Researcher: A tyrosine on one helix of the target, oxidized purine nucleoside triphosphate hydrolase, lies against two helices of a 91-residue minibinder.

The target sequence is: MIEATLCYIISEDKVLLQKKRKGLFGEGKWNAPGGKLENGETAEQCAIREVYEETGLMVKHLQFVGNLYFFVEQYLDQVVYVFKANEFEGSVTQGDEGELKWFELKSIPYEEMWEDDRYWLPLLLKGKKFVGKFYFSKGYAKLLQKELYTE

The starting binder is: RGIEESEEEVIARAQRLVKRAMKHYEKALRTMKISDVKFAIKAVQISLGSAQRLKKVAKNPAIKAQYAKNEKMLKAALKLLQKILAELENQ

This is the structural model for those sequences.
Amino acid sequence: MIEATLCYIISEDKVLLQKKRKGLFGEGKWNAPGGKLENGETAEQCAIREVYEETGLMVKHLQFVGNLYFFVEQYLDQVVYVFKANEFEGSVTQGDEGELKWFELKSIPYEEMWEDDRYWLPLLLKGKKFVGKFYFSKGYAKLLQKELYTE
Amino acid sequence: RGIEESEEEVIARAQRLVKRAMKHYEKALRTMKISDVKFAIKAVQISLGSAQRLKKVAKNPAIKAQYAKNEKMLKAALKLLQKILAELENQ
């Protein structure tokens, strides 16, 4: 069971997303910066580190917005802590871990994202907190069932 | 979404993080601007925290030794940056 973070950086009605490099898990999909917690790391520390690692940005005043529970073949595979940030320092460093792009909030590329994102990301954008449970087939190939709760 | 990484993949990523932190450190020393020093402190702190956590759980002795080297270097850089910041803010 993996613990991981996602951090949505929002500035001037745009969100920063990263497209996974070819040959890797999730290839071709856009996602927020994030990754696995290191042993002894808090979720907030992880989110800040992963954003800096993937984008070069230092996010400030992270807002925790929800949890995602991902089940694969009926087993809990990952717990994801989801954050939002609208303040940051530094400049985006393009190309190190994958393509980075600012998307207008009206034009988020849901068809090029994991199938679950379309259900919970709109809640984040509306400023609502959530808990989501998403049940996938093997390899995250197909979303089979979902449960979504707004706090 | 997270994935499993080998110990070799983890240190390669950690080394890139250290290199980036040291670039900010060098810029701060060159410019002596409060903003650059503050940014470098944050970058060094992120890399130092990661080196300490990864050293604690590393299984390969050579990899563990590399994290220890990173830790020592980053602690020294942080100490100098903090001293510089204090002096700049007292001017």

How do they meet?

Modeller: All structures and binding outcomes here are computed, not measured. That tyrosine is target Y52, surrounded by binder L17 and R20 on helix 1 and F39, A43 and I46 on helix 2. In the binder's N-terminal loop, R1 rests against target F25, F70, W114 and Y140 and forms a salt bridge with target D116.

Researcher: Is a candidate with the binder edits R1F, E4D, K42H and S50N predicted to outperform the start?

Modeller: No, it falls far short. In the loop, F1 keeps some aromatic packing but cannot pair with target D116, and the shorter D4 loses the salt bridge to target K36. On helix 2, H42 gives up a salt bridge to target E89, and N50 a hydrogen bond to target E38. The pose also shifts, and no single edit can be blamed.

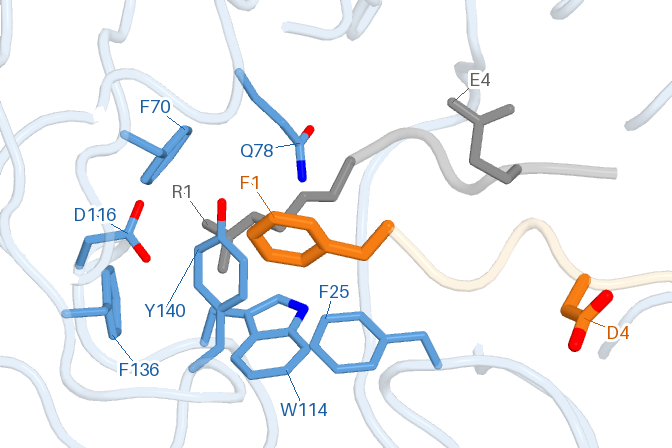
R1F and E4D near target F25, W114 and D116, with old side chains gray, new ones orange and target residues blue. Here and below, any dashes link polar atoms that lie close in one sampled model; a bond that most other predictions lack is treated as absent in the text.

Researcher: Evaluate R1P with R53K: is predicted binding better, worse or equivalent?

Modeller: Far worse. Proline still meets target F70, W114 and Y140, but loses target F25 and D116. On helix 2, R53 bridges target E38 and E41, whereas lysine pairs only with E38. Both edits thin out charge pairing, a plausible cause of the drop.

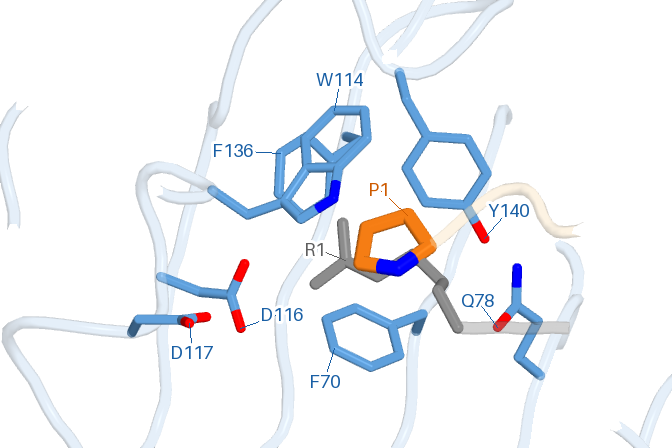
R1P beside target F70, W114, D116 and Y140.

Researcher: Does S50N alone gain or lose predicted affinity?

Modeller: It loses a great deal. Asparagine keeps the hydrogen bond to target E38, so that contact doesn't explain it. Elsewhere some contacts form, while binder L17 leaves target R49 and binder L54 leaves target E38. The larger side chain may disturb how the helices sit.

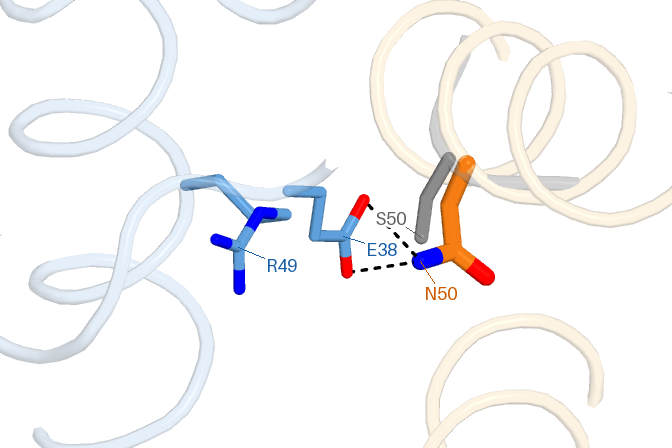
S50N beside target E38 and R49.

Researcher: Is L17W with H24V expected to beat the running best, still the start?

Modeller: No, it underperforms. L17 lies against target R49, Y52 and E53, while tryptophan finds no steady contact, perhaps because it is too bulky. Binder position 24 only grazes target Y52 either way, and the loop loses contacts too. The two edits' effects can't be separated.

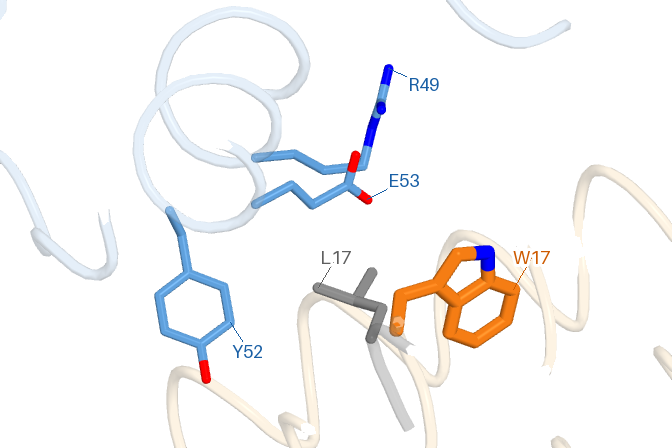
L17W near target R49, Y52 and E53.

Researcher: How does L17M rate: better, worse or equivalent?

Modeller: Equivalent in predicted binding, so leucine stays. Methionine keeps target Y52 and E53 while letting go of R49. A flexible hydrophobic side chain of similar size seems to be enough here.

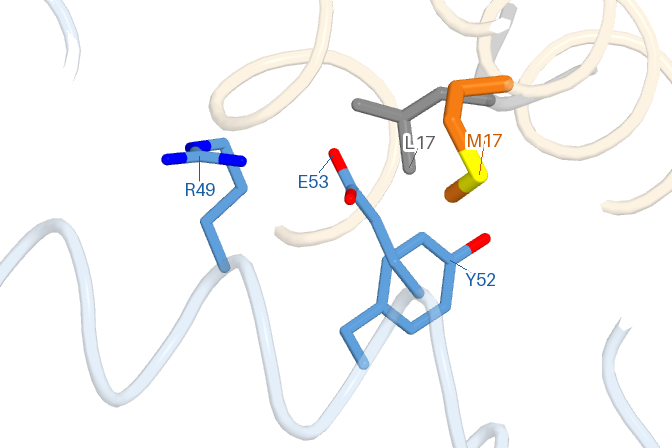
L17M near target R49, Y52 and E53.

Researcher: Does G2E gain or lose modelled affinity?

Modeller: It gains, and becomes the running best. Glycine offers only a backbone hydrogen bond to target Q78. Glutamate keeps it and adds packing against target I2, G35 and K36. Nearby, binder R1 gains a salt bridge to target D117, binder I3 a backbone hydrogen bond to target K36, and binder E4 contact with target I2. A side chain here probably helps seat the whole loop.

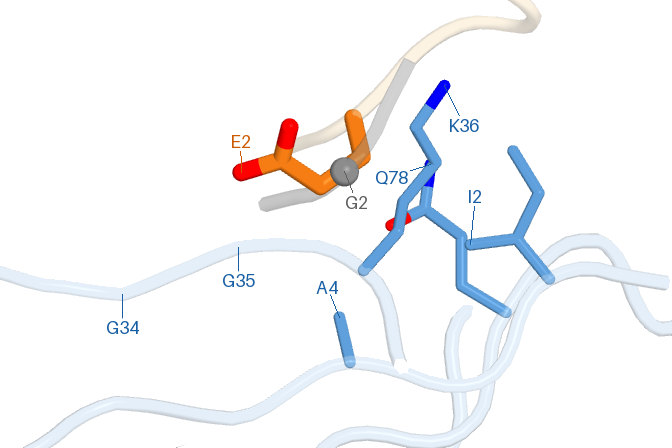
G2E among target I2, G35, K36 and Q78.

Researcher: Is K42E with R53W predicted to outperform that new running best?

Modeller: No, it does much worse. E42 stays against target M58 and switches its salt bridge from target E89 to K60. W53 loses the bridges to target E38 and E41 and merely brushes target N39. That uncompensated loss looks the likelier cause, though the edits come together.

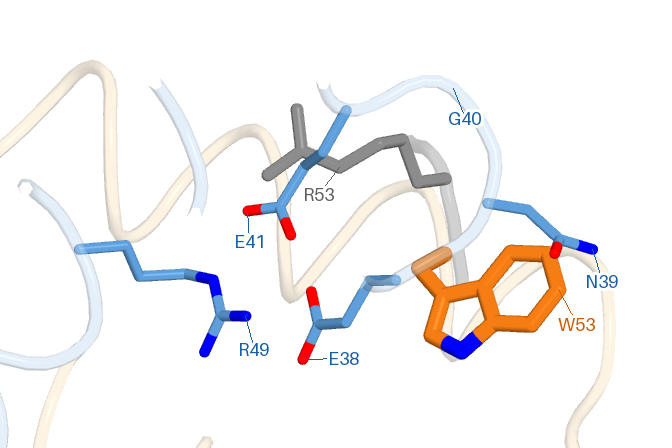
R53W near target E38, N39 and E41.

Researcher: Evaluate I3V: better, worse or equivalent?

Modeller: Equivalent, by prediction, and isoleucine is retained. Valine preserves the loop's packing against target F25 and its backbone hydrogen bond to target K36, so isoleucine's extra carbon apparently adds little.

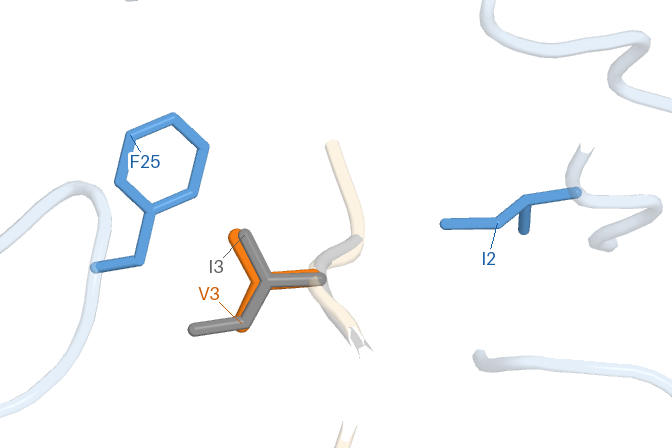
I3V beside target I2 and F25.

Researcher: Do R20N, I46F, R53Q and V57L together gain or lose predicted affinity?

Modeller: They lose heavily. F46 adds target I48 to its neighbours, but the other positions retreat. N20 loses arginine's hydrogen bonds to the backbone of target Y52 and E53, neutral Q53 forfeits its salt bridges, and L57 drops contact with target N39. Added packing at one spot need not mean a better candidate.

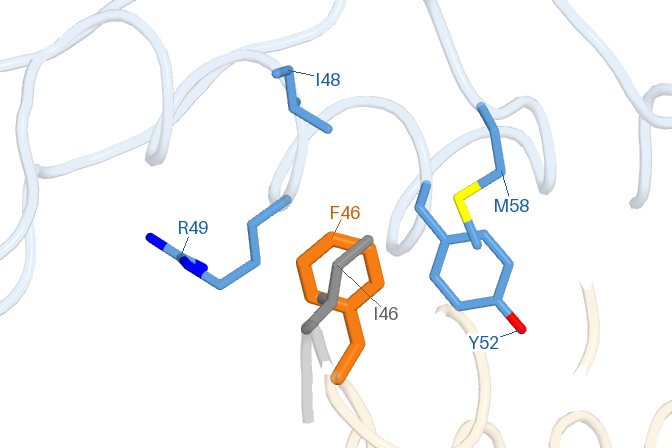
I46F among target I48, R49, Y52 and M58.

Researcher: Is a candidate with R1I, E2F, R20Y and L54R expected to beat the running best?

Modeller: Yes, it outperforms it, and all four edits carry forward. I1 loses the salt bridges but keeps the aromatic cluster and adds target F136. F2 lies across target A4, L6, G34, G35 and K36, where the glycines plausibly leave room for a ring. Y20 packs against target Y52 and hydrogen-bonds to target D96, while R54 adds a salt bridge to target E38, which leucine could only touch. Binder A21 and H24 also gain hydrogen bonds to target Y52. The credit belongs to the set.

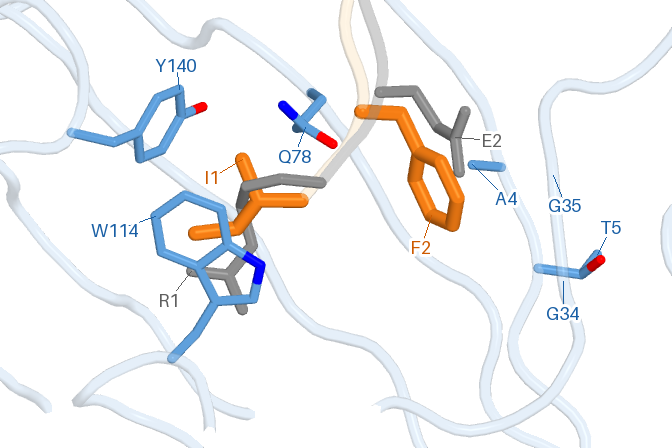
R1I and E2F near target A4, G34, G35, W114 and Y140.

Researcher: How about I1R with K42L: better, worse or equivalent?

Modeller: A better predicted binder, and the new running best. R1 gives up target F136 but regains target D116 and D117; arginine's long stem and charged tip seem suited to aromatic rings bordered by acids. L42 keeps target M58, shedding both the salt bridge to target E89 and a like-charge approach to target K60. Either edit, or both, could be responsible.

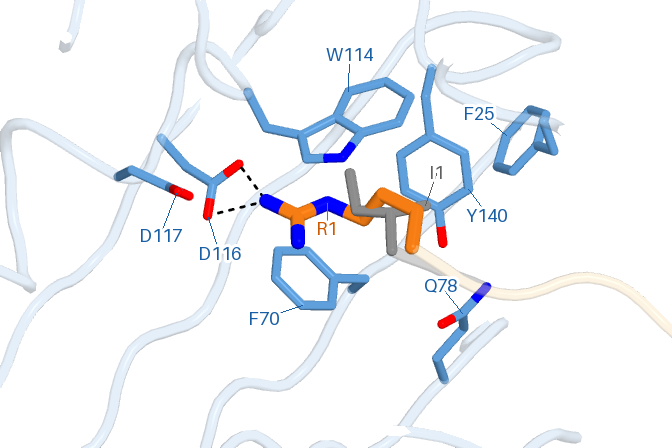
I1R among target F25, F70, W114, D116, D117 and Y140.

Researcher: Do F2Y, E4R, R16Y and R53E gain or lose computed affinity?

Modeller: They lose by a wide margin. No reliable binding pose emerges, so only the old contacts offer clues. F2 lies against target G34 and G35, E4 touches target I2, and R16 on helix 1 pairs with target D96. R53E would put a negative charge beside target E38 and E41, making repulsion a reasonable guess.

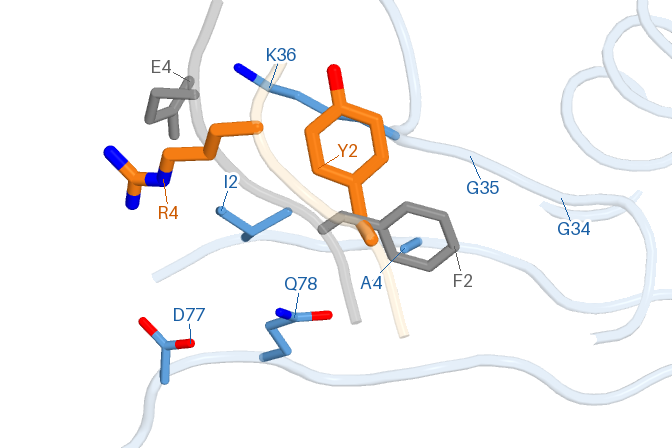
F2Y and E4R with target I2, A4, G35 and K36.

Researcher: Is a candidate with E4L, A21R, A43D and I46V predicted to outperform the running best?

Modeller: No, it does far worse, and again cannot be placed with confidence. In the running best, binder A21, A43 and I46 all contact target Y52. Replacing two small alanines with larger, charged residues may crowd that ring, while valine could thin the packing around it. Without a dependable pose, neither those edits nor E4L in the loop can be singled out.

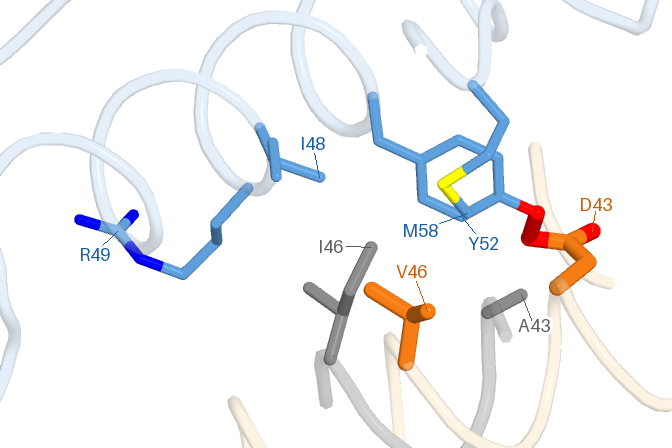
I46V and A43D near target I48, R49, Y52 and M58.

Researcher: Evaluate R53Y alone: better, worse or equivalent?

Modeller: A much worse predicted binder, and its placement on the target is uncertain. Tyrosine cannot replace arginine's salt bridges to target E38 and E41, which probably accounts for the loss. Because this edit stands alone, it is the clearest evidence that binder R53 matters.

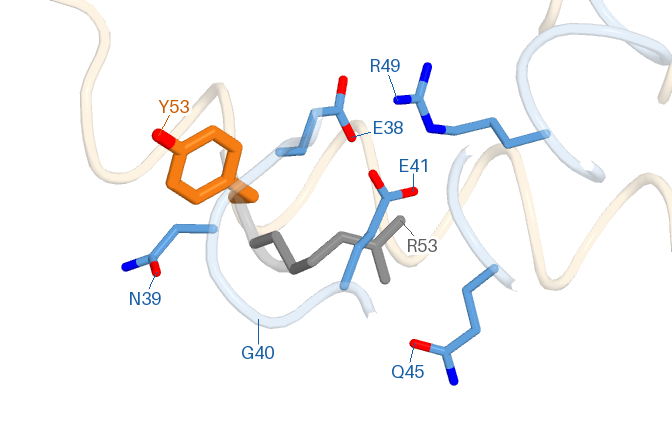
R53Y near target E38, E41 and R49.

Researcher: Does E4H gain or lose predicted affinity?

Modeller: Neither; it stays about level, and glutamate is kept. Histidine touches target I2 just as glutamate does. Binder E5 loses its packing against target K36, while binder R16 gains a salt bridge to target E97. In this version of the loop, position 4 does not seem to need a negative charge.

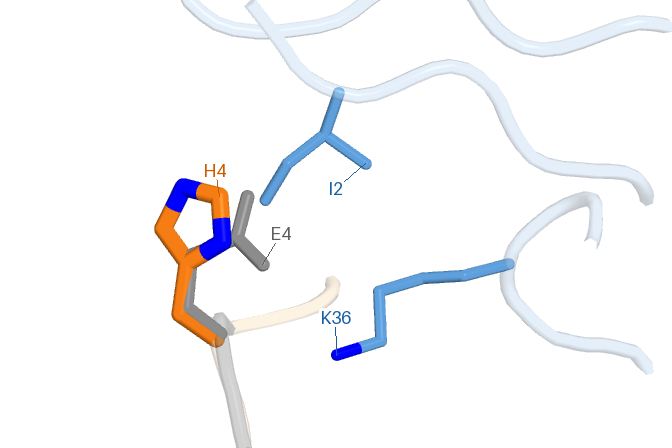
E4H beside target I2 and K36.

Researcher: Which candidate is best overall?

Modeller: The one reached with I1R and K42L. It differs from the start by G2F, R20Y, K42L and L54R, and is predicted to bind far better, with a confidently modelled interface.

Its sequence is: RFIEESEEEVIARAQRLVKYAMKHYEKALRTMKISDVKFAILAVQISLGSAQRRKKVAKNPAIKAQYAKNEKMLKAALKLLQKILAELENQ

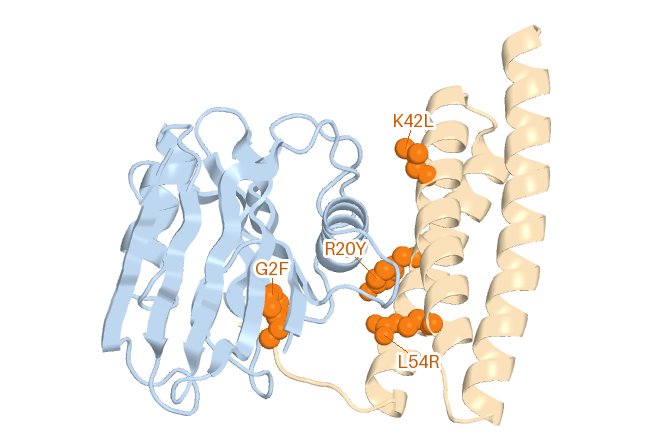
The whole final complex, with the target pale blue, the binder pale orange and the side chains that differ from the start as orange spheres.

Researcher: What does this target want from a binder?

Modeller: The predictions favor three anchors. The first is the binder's loop, with arginine at position 1 against the target's aromatic cluster and its D116 and D117, although isoleucine also appears in an improved candidate. Position 2 does well with a side chain that covers target G35 and K36, such as glutamate or phenylalanine, and position 3 takes isoleucine or valine.

The second is a snug, mostly hydrophobic collar around target Y52 and M58: leucine or methionine at binder position 17, with Y20, F39, L42, I46 and small residues at 21 and 43. The third faces target E38 and E41, where the predictions favor binder R53, accompanied by S50 and R54.

They argue against replacing binder R53, since every candidate that does so fares far worse, and against asparagine at 50. Tryptophan at 17 and charged residues at 21 and 43 also look risky, though that evidence comes only from combined edits.